# Mutations at the interface of a nanobody and a Photobacterium HEAT repeat protein

The starting design is a 115-residue nanobody (VHH) that sits against a largely helical surface of a HEAT repeat domain-containing protein from Photobacterium.

Target sequence, possibly a single domain of the protein: MESKQAVSLMQTLLVNLLQQRQWSAAAPIAKWLSVNGDEAACALCPQIYNHLSLFDEALQALAMVPINMRRQPVVRRAEAVTLFELGYPQLAKEVLLSAVSGDYRELAA

Starting nanobody: QLQLVESGGGLVQAGGSMRLSCAASRNIYPYLVGWHRQAPGKQRELVAKIFGKSTYYADSVKGRFTISRDNTKNTVYLQMNSLKVEDTAVYYCAASLISSDKLYWGQGTQVTVSS

Predicted starting complex, target first:
Amino acid sequence: MESKQAVSLMQTLLVNLLQQRQWSAAAPIAKWLSVNGDEAACALCPQIYNHLSLFDEALQALAMVPINMRRQPVVRRAEAVTLFELGYPQLAKEVLLSAVSGDYRELAA
Amino acid sequence: QLQLVESGGGLVQAGGSMRLSCAASRNIYPYLVGWHRQAPGKQRELVAKIFGKSTYYADSVKGRFTISRDNTKNTVYLQMNSLKVEDTAVYYCAASLISSDKLYWGQGTQVTVSS
């Protein structure tokens, strides 16, 4: 009831903040949604932390992404950025190259 | 080209303890690492996994097994306590990056629990 309305409002706010590239404001909202069971918000947390140059936090956020969401392009790109910035460029390349077998759009971006 | 080498297996009496090691050829920190086991005639099953600060355990081993990682040694451990005969299997470590389909396997180490 009220918690469902709060989740819906926070989801709308998160989308708007991400469209405006307001990463600092987006981070606490995405984390709140993740704690409240929003799997899509959980999948966005690594990208948000990367934009804030919080790469260890991004890596930890990757661990929280549900298994069924891990192959999504936003997660794959976020892992690659995180790995590159943490000093693992060969691993970043491996993540992006592994996507060739599954999702052509990952390579075009 | 991640190489994984398991060690620490052998023969142990029921109720005993054993620690398995999975040594990696490069920095293991960014990998999701899991221990799997395969008993004779059975399918391979996940036993425990570790990534970042997160751990997971199969119900059959919760409270008895502990997975841990030492990043300075590029090694992941499986501490096995209160061993049962049904824990007898070949134990394999496996590693992958979170969003990658490429899975790296070790060659396995035999654990035999005698009554």
């Amino acid at each position: 009831m009220e918690s469902k309305q709060a989740v819906s409002l926070m989801q709308t706010l998160l989308v708007n903040l991400l469209q405006q590239r307001q990463w600092s404001a987006a981070a606490p909202i995405a984390k709140w949604l993740s704690v409240n069971g929003d799997e899509a918000a959980c999948a966005l947390c690594p990208q948000i932390y990367n934009h804030l140059s919080l790469f260890d936090e991004a890596l930890q956020a990757l661990a929280m992404v549900p298994i069924n969401m891990r192959r999504q392009p936003v997660v794959r790109r976020a892992e690659a950025v995180t790995l590159f910035e943490l000093g693992y460029p060969q691993l970043a390349k491996e993540v992006l190259l592994s996507a060739v077998s599954g999702d052509y759009r990952e390579l075009a971006a | 080209q991640l190489q994984l080498v398991e060690s620490g297996g052998g023969l142990v009496q029921a109720g005993g303890s054993m620690r398995l090691s999975c040594a990696a050829s490069r920095n293991i920190y960014p990998y999701l690492v899991g221990w799997h086991r395969q008993a004779p005639g059975k399918q391979r099953e996940l036993v425990a996994k570790i990534f970042g600060k997160s751990t997971y355990y199969a119900d059959s081993v919760k409270g008895r097994f502990t997975i841990s990682r030492d990043n300075t040694k590029n090694t992941v451990y499986l501490q096995m306590n209160s061993l049962k005969v049904e824990d007898t299997a070949v134990y394999y470590c496996a590693a992958s990056l979170i969003s990658s389909d490429k899975l790296y396997w070790g060659q396995g180490t035999q654990v035999t629990v005698s009554s």

Residues are numbered sequentially along each chain, without an antibody numbering scheme. Nothing here is assayed; all structures and effects on binding are model predictions.

All three complementarity-determining loops (CDRs) reach the target. In CDR1, N27 hydrogen-bonds to target Y88, Y29 rests on target L59, P30 lies against target L83, Y88 and L91, and Y31 also meets that L91. In CDR2, F51 covers target L59 and A63.

In CDR3, L97 occupies a hydrophobic patch formed by target L83, L91 and V95, while I98 lies against target L62 and R70. Binder I98 and S99 hydrogen-bond to target E79, binder D101 forms a salt bridge with target R71, and binder Y104 hydrogen-bonds to target E94.

Each variant is made from, and compared with, the parent sequence, meaning the best design so far.

## K49M + K53Y + S99W

According to the prediction, K49M + K53Y + S99W makes the binder far worse at holding the target. In CDR2, K49 has no stable contact and K53 only grazes target Q60, whereas CDR3 S99 rests on target R76 and hydrogen-bonds to E79 through backbone and side chain. Tryptophan removes the hydroxyl and adds bulk, a plausible cost, but the variant has no reliable pose and the mutations cannot be separated.

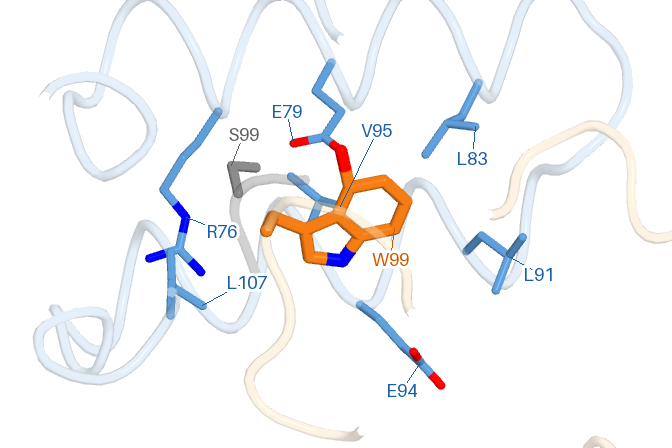
S99W near target R76 and E79, with the old side chain gray, the new one orange and target residues blue. Throughout, dashed lines are the polar contacts of just the one model drawn; only those that persist from model to model count as bonds in the text.

## S96Y

S96Y is predicted to destabilize the complex greatly. S96 makes no lasting target contact but immediately precedes the engaged stretch of CDR3. The model cannot place the variant confidently, and the ring may be too large for this part of the loop.

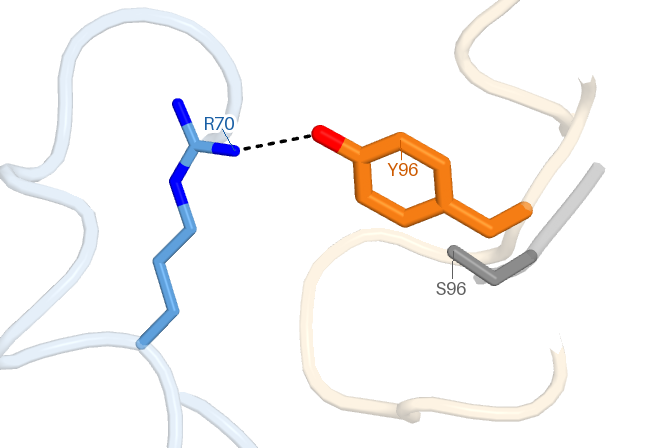
S96Y beside target R70.

## Y29L + P30S + F51S

The Y29L + P30S + F51S variant is expected to bind the target worse. It adopts a different pose, in which L29 and S30 lose the CDR1 contacts with target L59, L83, Y88 and L91, and S51 only brushes target A63. Loss of nonpolar surface across both loops is a likely cause.

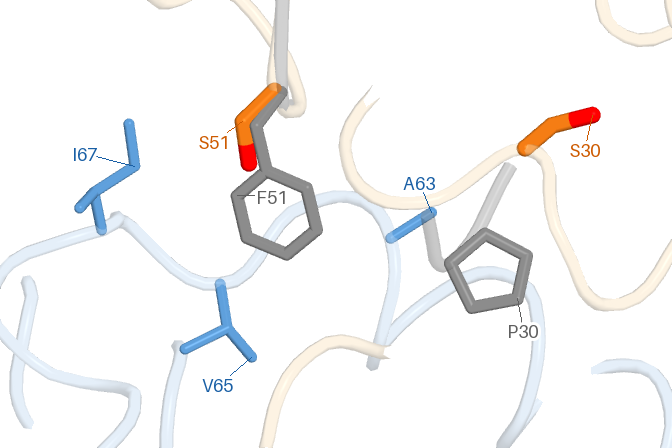
F51S and P30S near target A63, V65 and I67, with the old binder superposed on the new pose.

## I98V

After I98V, the binder is predicted to bind about as before. Valine keeps the packing against target L62 and R70 and the backbone hydrogen bond to E79, so the extra carbon of isoleucine appears dispensable. The pose shifts, and binder F51 exchanges target L59 for M64. The starting design remains the parent sequence.

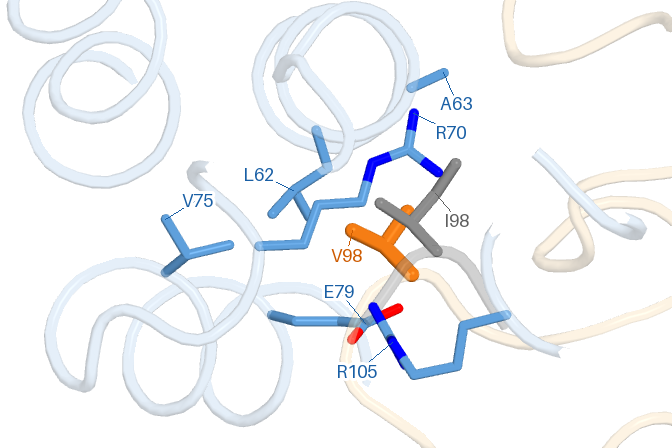
I98V among target L62, R70 and E79.

## Y31L + L97I + S99D

For the Y31L + L97I + S99D variant, computed binding strength shrinks sharply. No dependable pose emerges. Binder Y31 and L97 both originally contact target L91, and aspartate at position 99 would bring a negative charge near target E79. Altered packing and repulsion could both contribute.

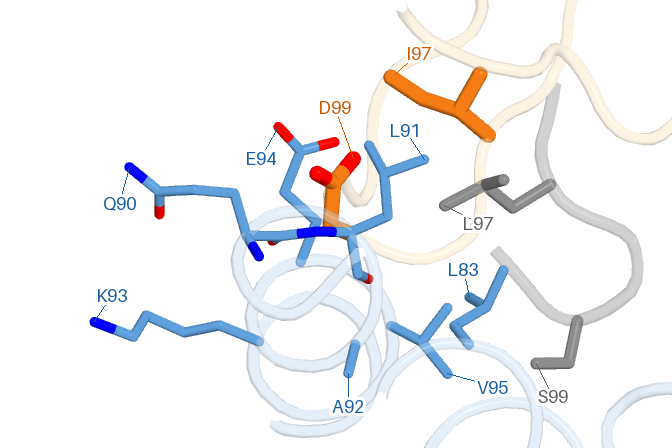
S99D and L97I near target L83, L91, E94 and V95, with the variant superposed on the earlier pose.

## F51L

According to the prediction, F51L makes the binder better at holding the target. Leucine contacts the same target residues, L59 and A63, so the contacts alone do not explain the gain. It may fit this aliphatic helix surface more comfortably than a flat ring does. F51L enters the parent sequence.

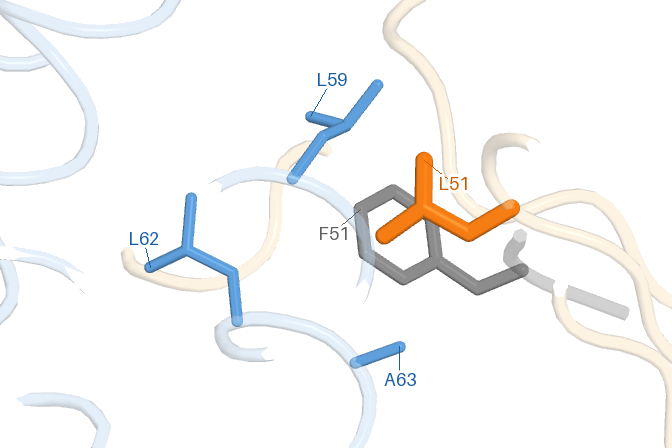
F51L beside target L59, L62 and A63.

## L97W

The modelled outcome of L97W is a much less stable complex. In the parent sequence, L97 lies against target L91 and V95; with tryptophan, the binder has no well-defined placement. Hydrophobicity alone seems insufficient here, and the indole probably exceeds the available space.

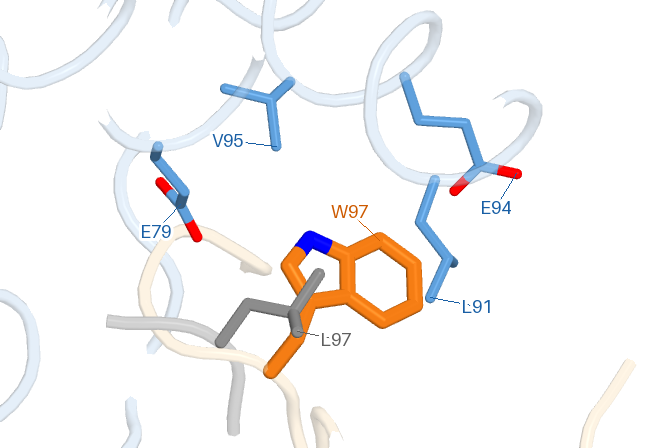
L97W with target E79, L91, E94 and V95.

## D101G

The D101G variant is predicted to bind the target about the same. Glycine gives up the CDR3 salt bridge to target R71 and only skims target D103 and Y104, while binder S99 loses a backbone hydrogen bond to target R76. The salt bridge may contribute little, as is common where water competes for charged groups. D101 is retained.

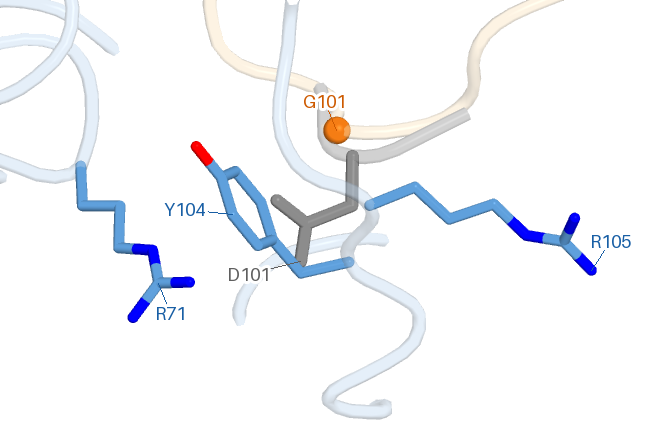
D101G near target R71, Y104 and R105.

## G52A + I98V + K102R

After G52A + I98V + K102R, the binder is expected to bind more tightly. In CDR2, G52 scarcely reaches target L59, whereas the alanine methyl group meets both L59 and Q60. V98 preserves the isoleucine contacts, R102 only grazes target E94 as lysine does, and binder N27 regains its hydrogen bond to target Y88. The added packing is a plausible explanation, but G52A is not tested alone. All three mutations are carried forward.

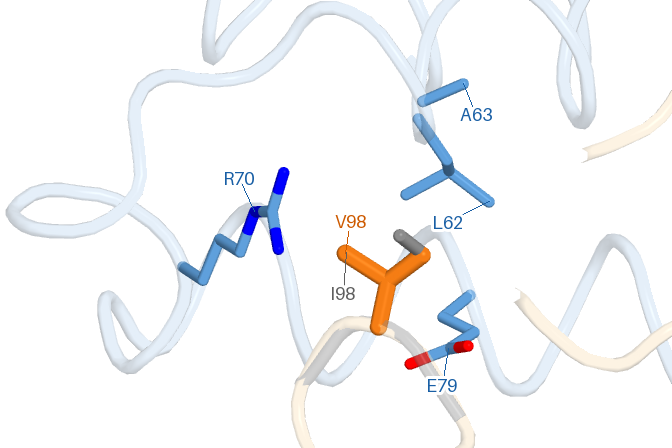
I98V with target L62, A63, R70 and E79.

## S54L + L97F + S99N

For the S54L + L97F + S99N variant, predicted binding strength falls steeply. S54 in CDR2 lies at the fringe, near target Q60, A63 and M64, while L97 and S99 engage the target's hydrophobic patch and E79. Enlarging both CDR3 residues may disrupt that fit, although there is no trustworthy pose to confirm it.

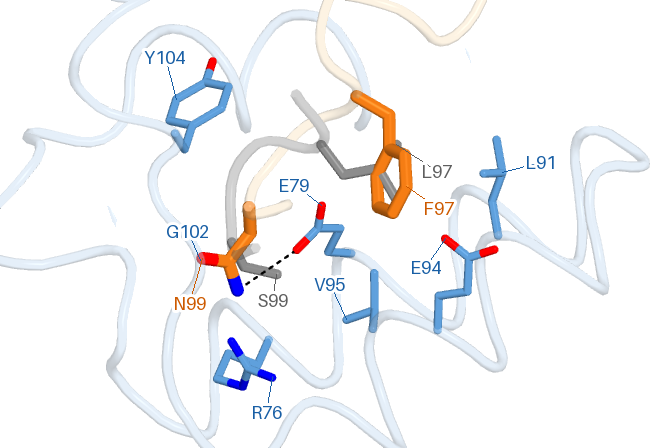
S99N and L97F near target R76, E79, L91 and V95.

## S96Y in the updated parent sequence

According to the prediction, S96Y again makes the binder far worse at holding the target. This time a pose is available: tyrosine gains only a glancing contact with target R70, and neighbouring binder L97 loses target L83. This suggests that a residue with no steady contact of its own, such as S96, can still help position the loop.

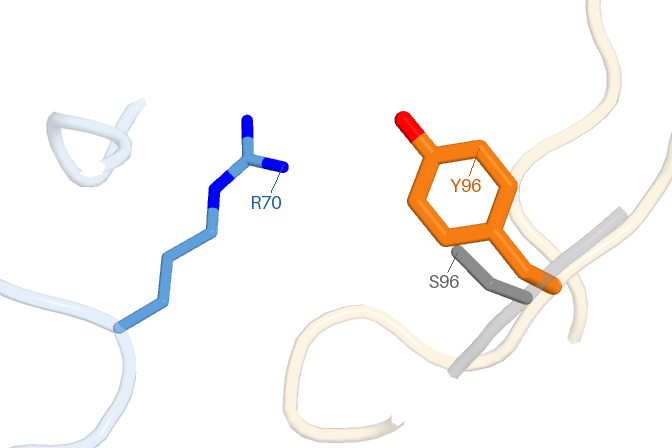
S96Y and target R70.

## V98L

V98L is computed to destabilize the complex. Leucine retains the contacts with target L62, R70 and E79 and adds a backbone hydrogen bond to target R105, while binder L97 gains contact with target E94. These additions do not explain the loss. Valine and isoleucine both branch at the β-carbon, a shape that may suit the loop better, and V98 is kept.

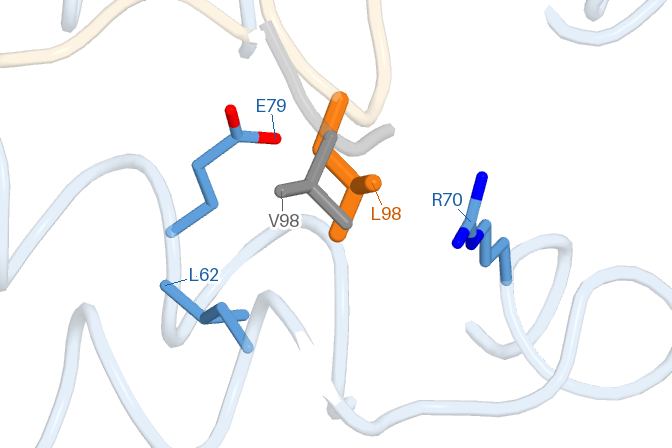
V98L among target L62, R70 and E79.

## D101Y

The D101Y variant is expected to bind about as well as the parent sequence. Aspartate pairs with target R71 and touches target V100; tyrosine instead lies against target R71, D103 and Y104. Together with D101G, this points to a position tolerant of changes in size and loss of charge. The mutation is not adopted.

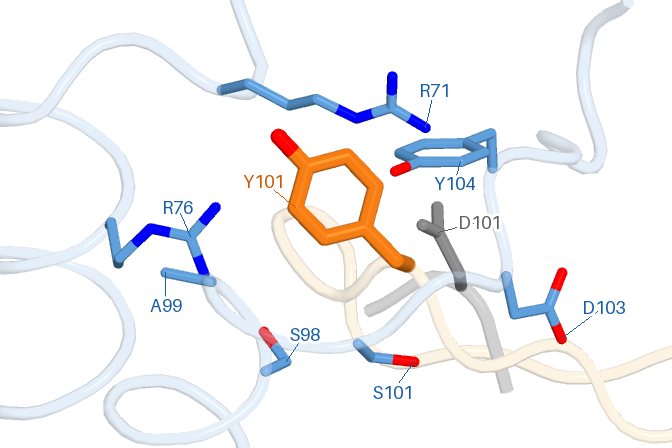
D101Y near target R71, D103 and Y104.

## L97N

After L97N, the binder is predicted to bind far more loosely. Leucine spans target L83, L91 and V95, whereas the variant cannot be placed with confidence. Asparagine is similar in size, so the likely difficulty is its polar amide, which these nonpolar side chains cannot hydrogen-bond.

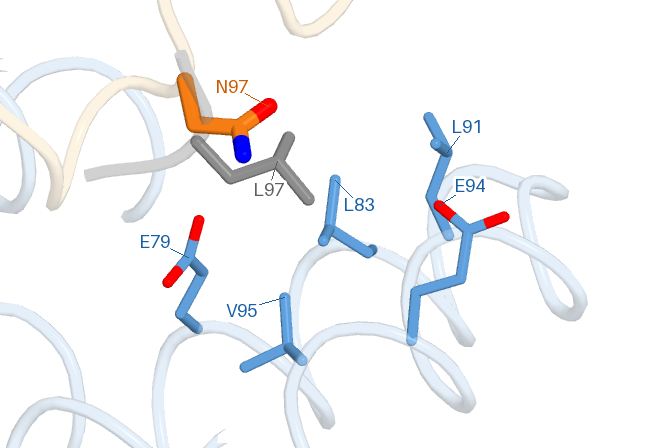
L97N with target L83, L91 and V95.

## L51Y

For the L51Y variant, modelled binding strength drops greatly. Tyrosine keeps target A63 but exchanges L59 for M64. Phenylalanine also fares worse than leucine here, suggesting that rings fit this surface less well, and the hydroxyl may add a desolvation cost.

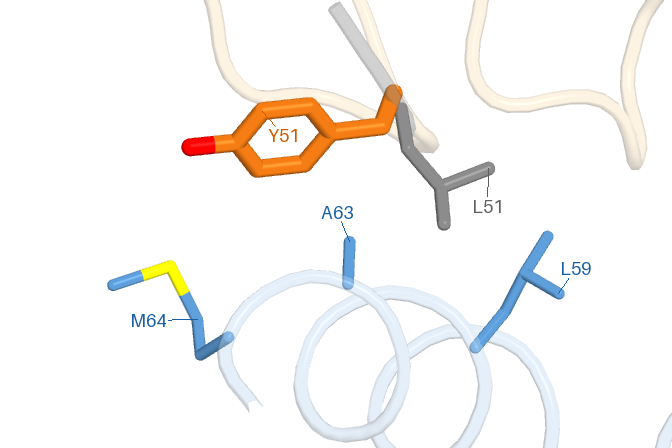
L51Y beside target L59, A63 and M64.

## K53Q + L97K + S99E

According to the prediction, K53Q + L97K + S99E leaves the binder much less able to hold the target. Binder K53 has only marginal contact with target Q60, but the other mutations would put a charge on the hydrophobic patch and an acid beside target E79. Either could be harmful; the combined change and the lack of a reliable pose leave their shares unresolved.

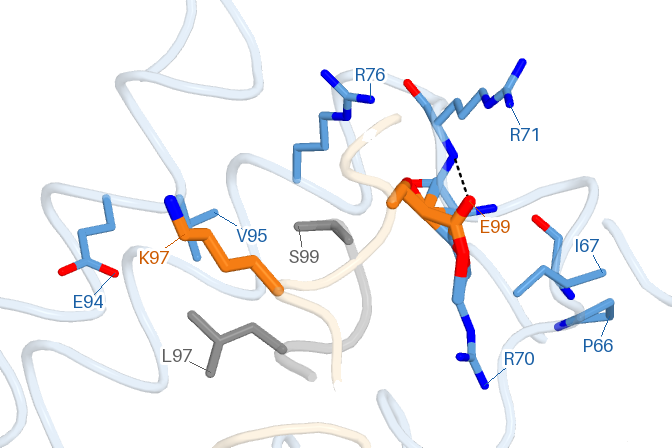
S99E and L97K with target R70, R71, R76, E94 and V95.

## R102K

R102K leaves the predicted stability of the complex essentially unchanged. Arginine at this CDR3 position only brushes target E94, and lysine makes no persistent contact. The reversion suggests that K102R contributes little to the earlier combined gain. R102 stays in the parent sequence.

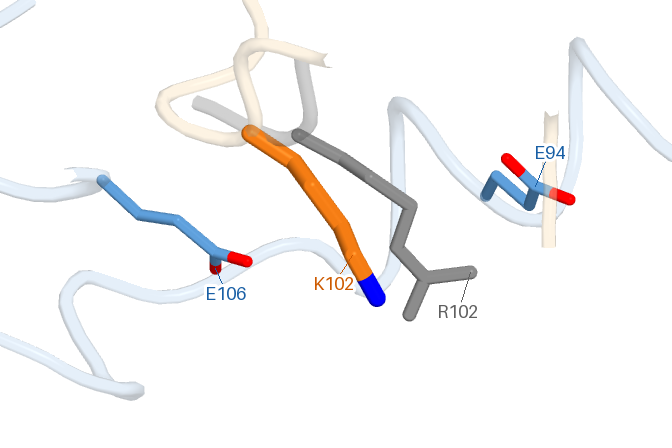
R102K near target E94 and E106.

## L32E

The L32E variant is predicted to bind the target better. Leucine at this CDR1 position hardly reaches target R70, whereas glutamate forms a salt bridge with it. The gain probably comes from supplying a complementary charge to an arginine that already lies against binder V98. L32E is carried forward.

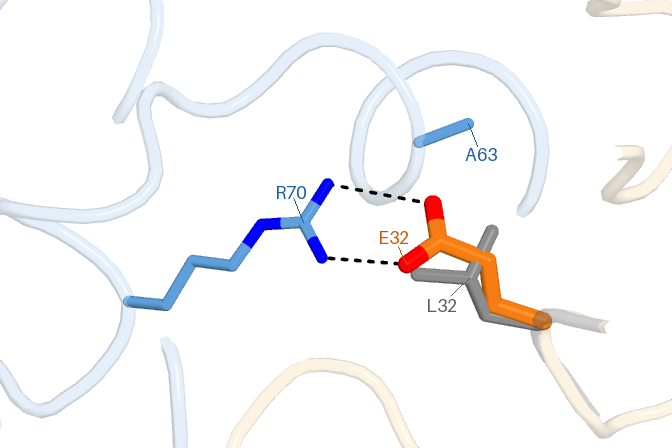
L32E with target A63 and R70.

## L51I

After L51I, the binder is expected to bind more loosely. Isoleucine still meets target L59 and A63, and binder P30 gains contact with target L83, so the contacts do not account for the decline. The exact branching of the side chain may matter, and L51 is retained.

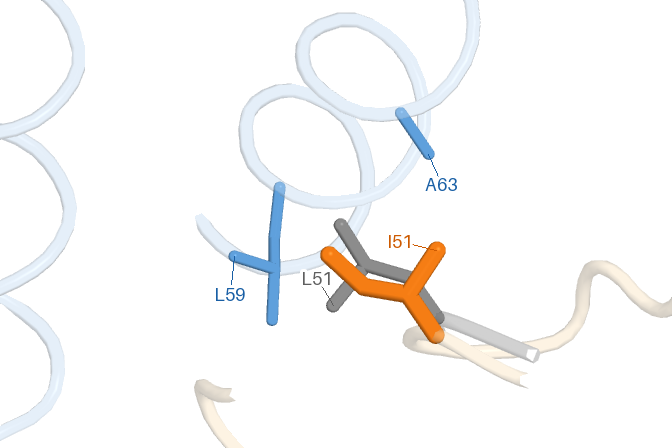
L51I beside target L59 and A63.

## L32E + F51L + G52A + I98V + K102R

The best design overall carries these five mutations and is predicted to bind far better than the starting nanobody, with a confidently modelled interface.

Final sequence: QLQLVESGGGLVQAGGSMRLSCAASRNIYPYEVGWHRQAPGKQRELVAKILAKSTYYADSVKGRFTISRDNTKNTVYLQMNSLKVEDTAVYYCAASLVSSDRLYWGQGTQVTVSS

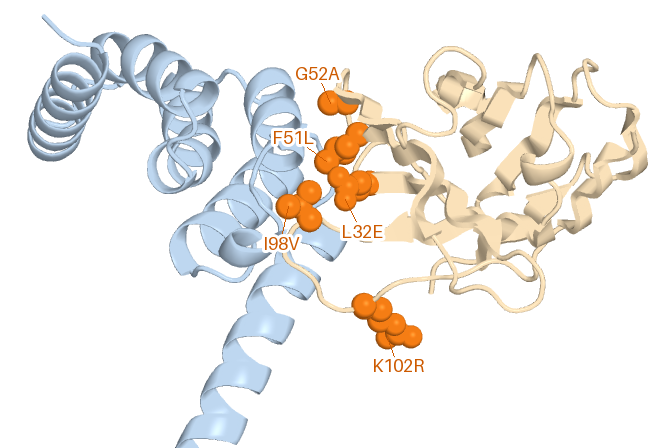
The whole final complex, with the target pale blue, the binder pale orange and side chains that differ from the start as orange spheres.

The predictions favor an interface built around binder positions 97 to 99. Leucine at 97 suits target L83, L91 and V95, and valine or isoleucine at 98 suits target L62 and R70. Serine at 99 hydrogen-bonds to target R76 and E79 and appears worth keeping, although it is only ever replaced alongside other mutations.

Around this core, the favored design places leucine at 51 and alanine at 52 against the target helix bearing L59, Q60 and A63, and glutamate at 32 opposite target R70. Binder N27, P30 and Y31 cover target Y88 and L91, while binder Y29 meets target L59 and hydrogen-bonds to D56. Charge pairs differ in value: the one gained at position 32 improves predicted binding, whereas the one at 101 seems expendable. Position 102 accepts lysine or arginine. Binder K49 remains near the like charge of target R70, a possible liability that no variant isolates.

The predictions argue against a bulky ring at 96, an oversized or polar residue at 97, leucine at 98, aromatic or β-branched residues at 51, and stripping nonpolar contacts from CDR1 and CDR2 together. Overall, they favor closely fitting aliphatic side chains on this target's nonpolar patches, with an acidic partner for its R70.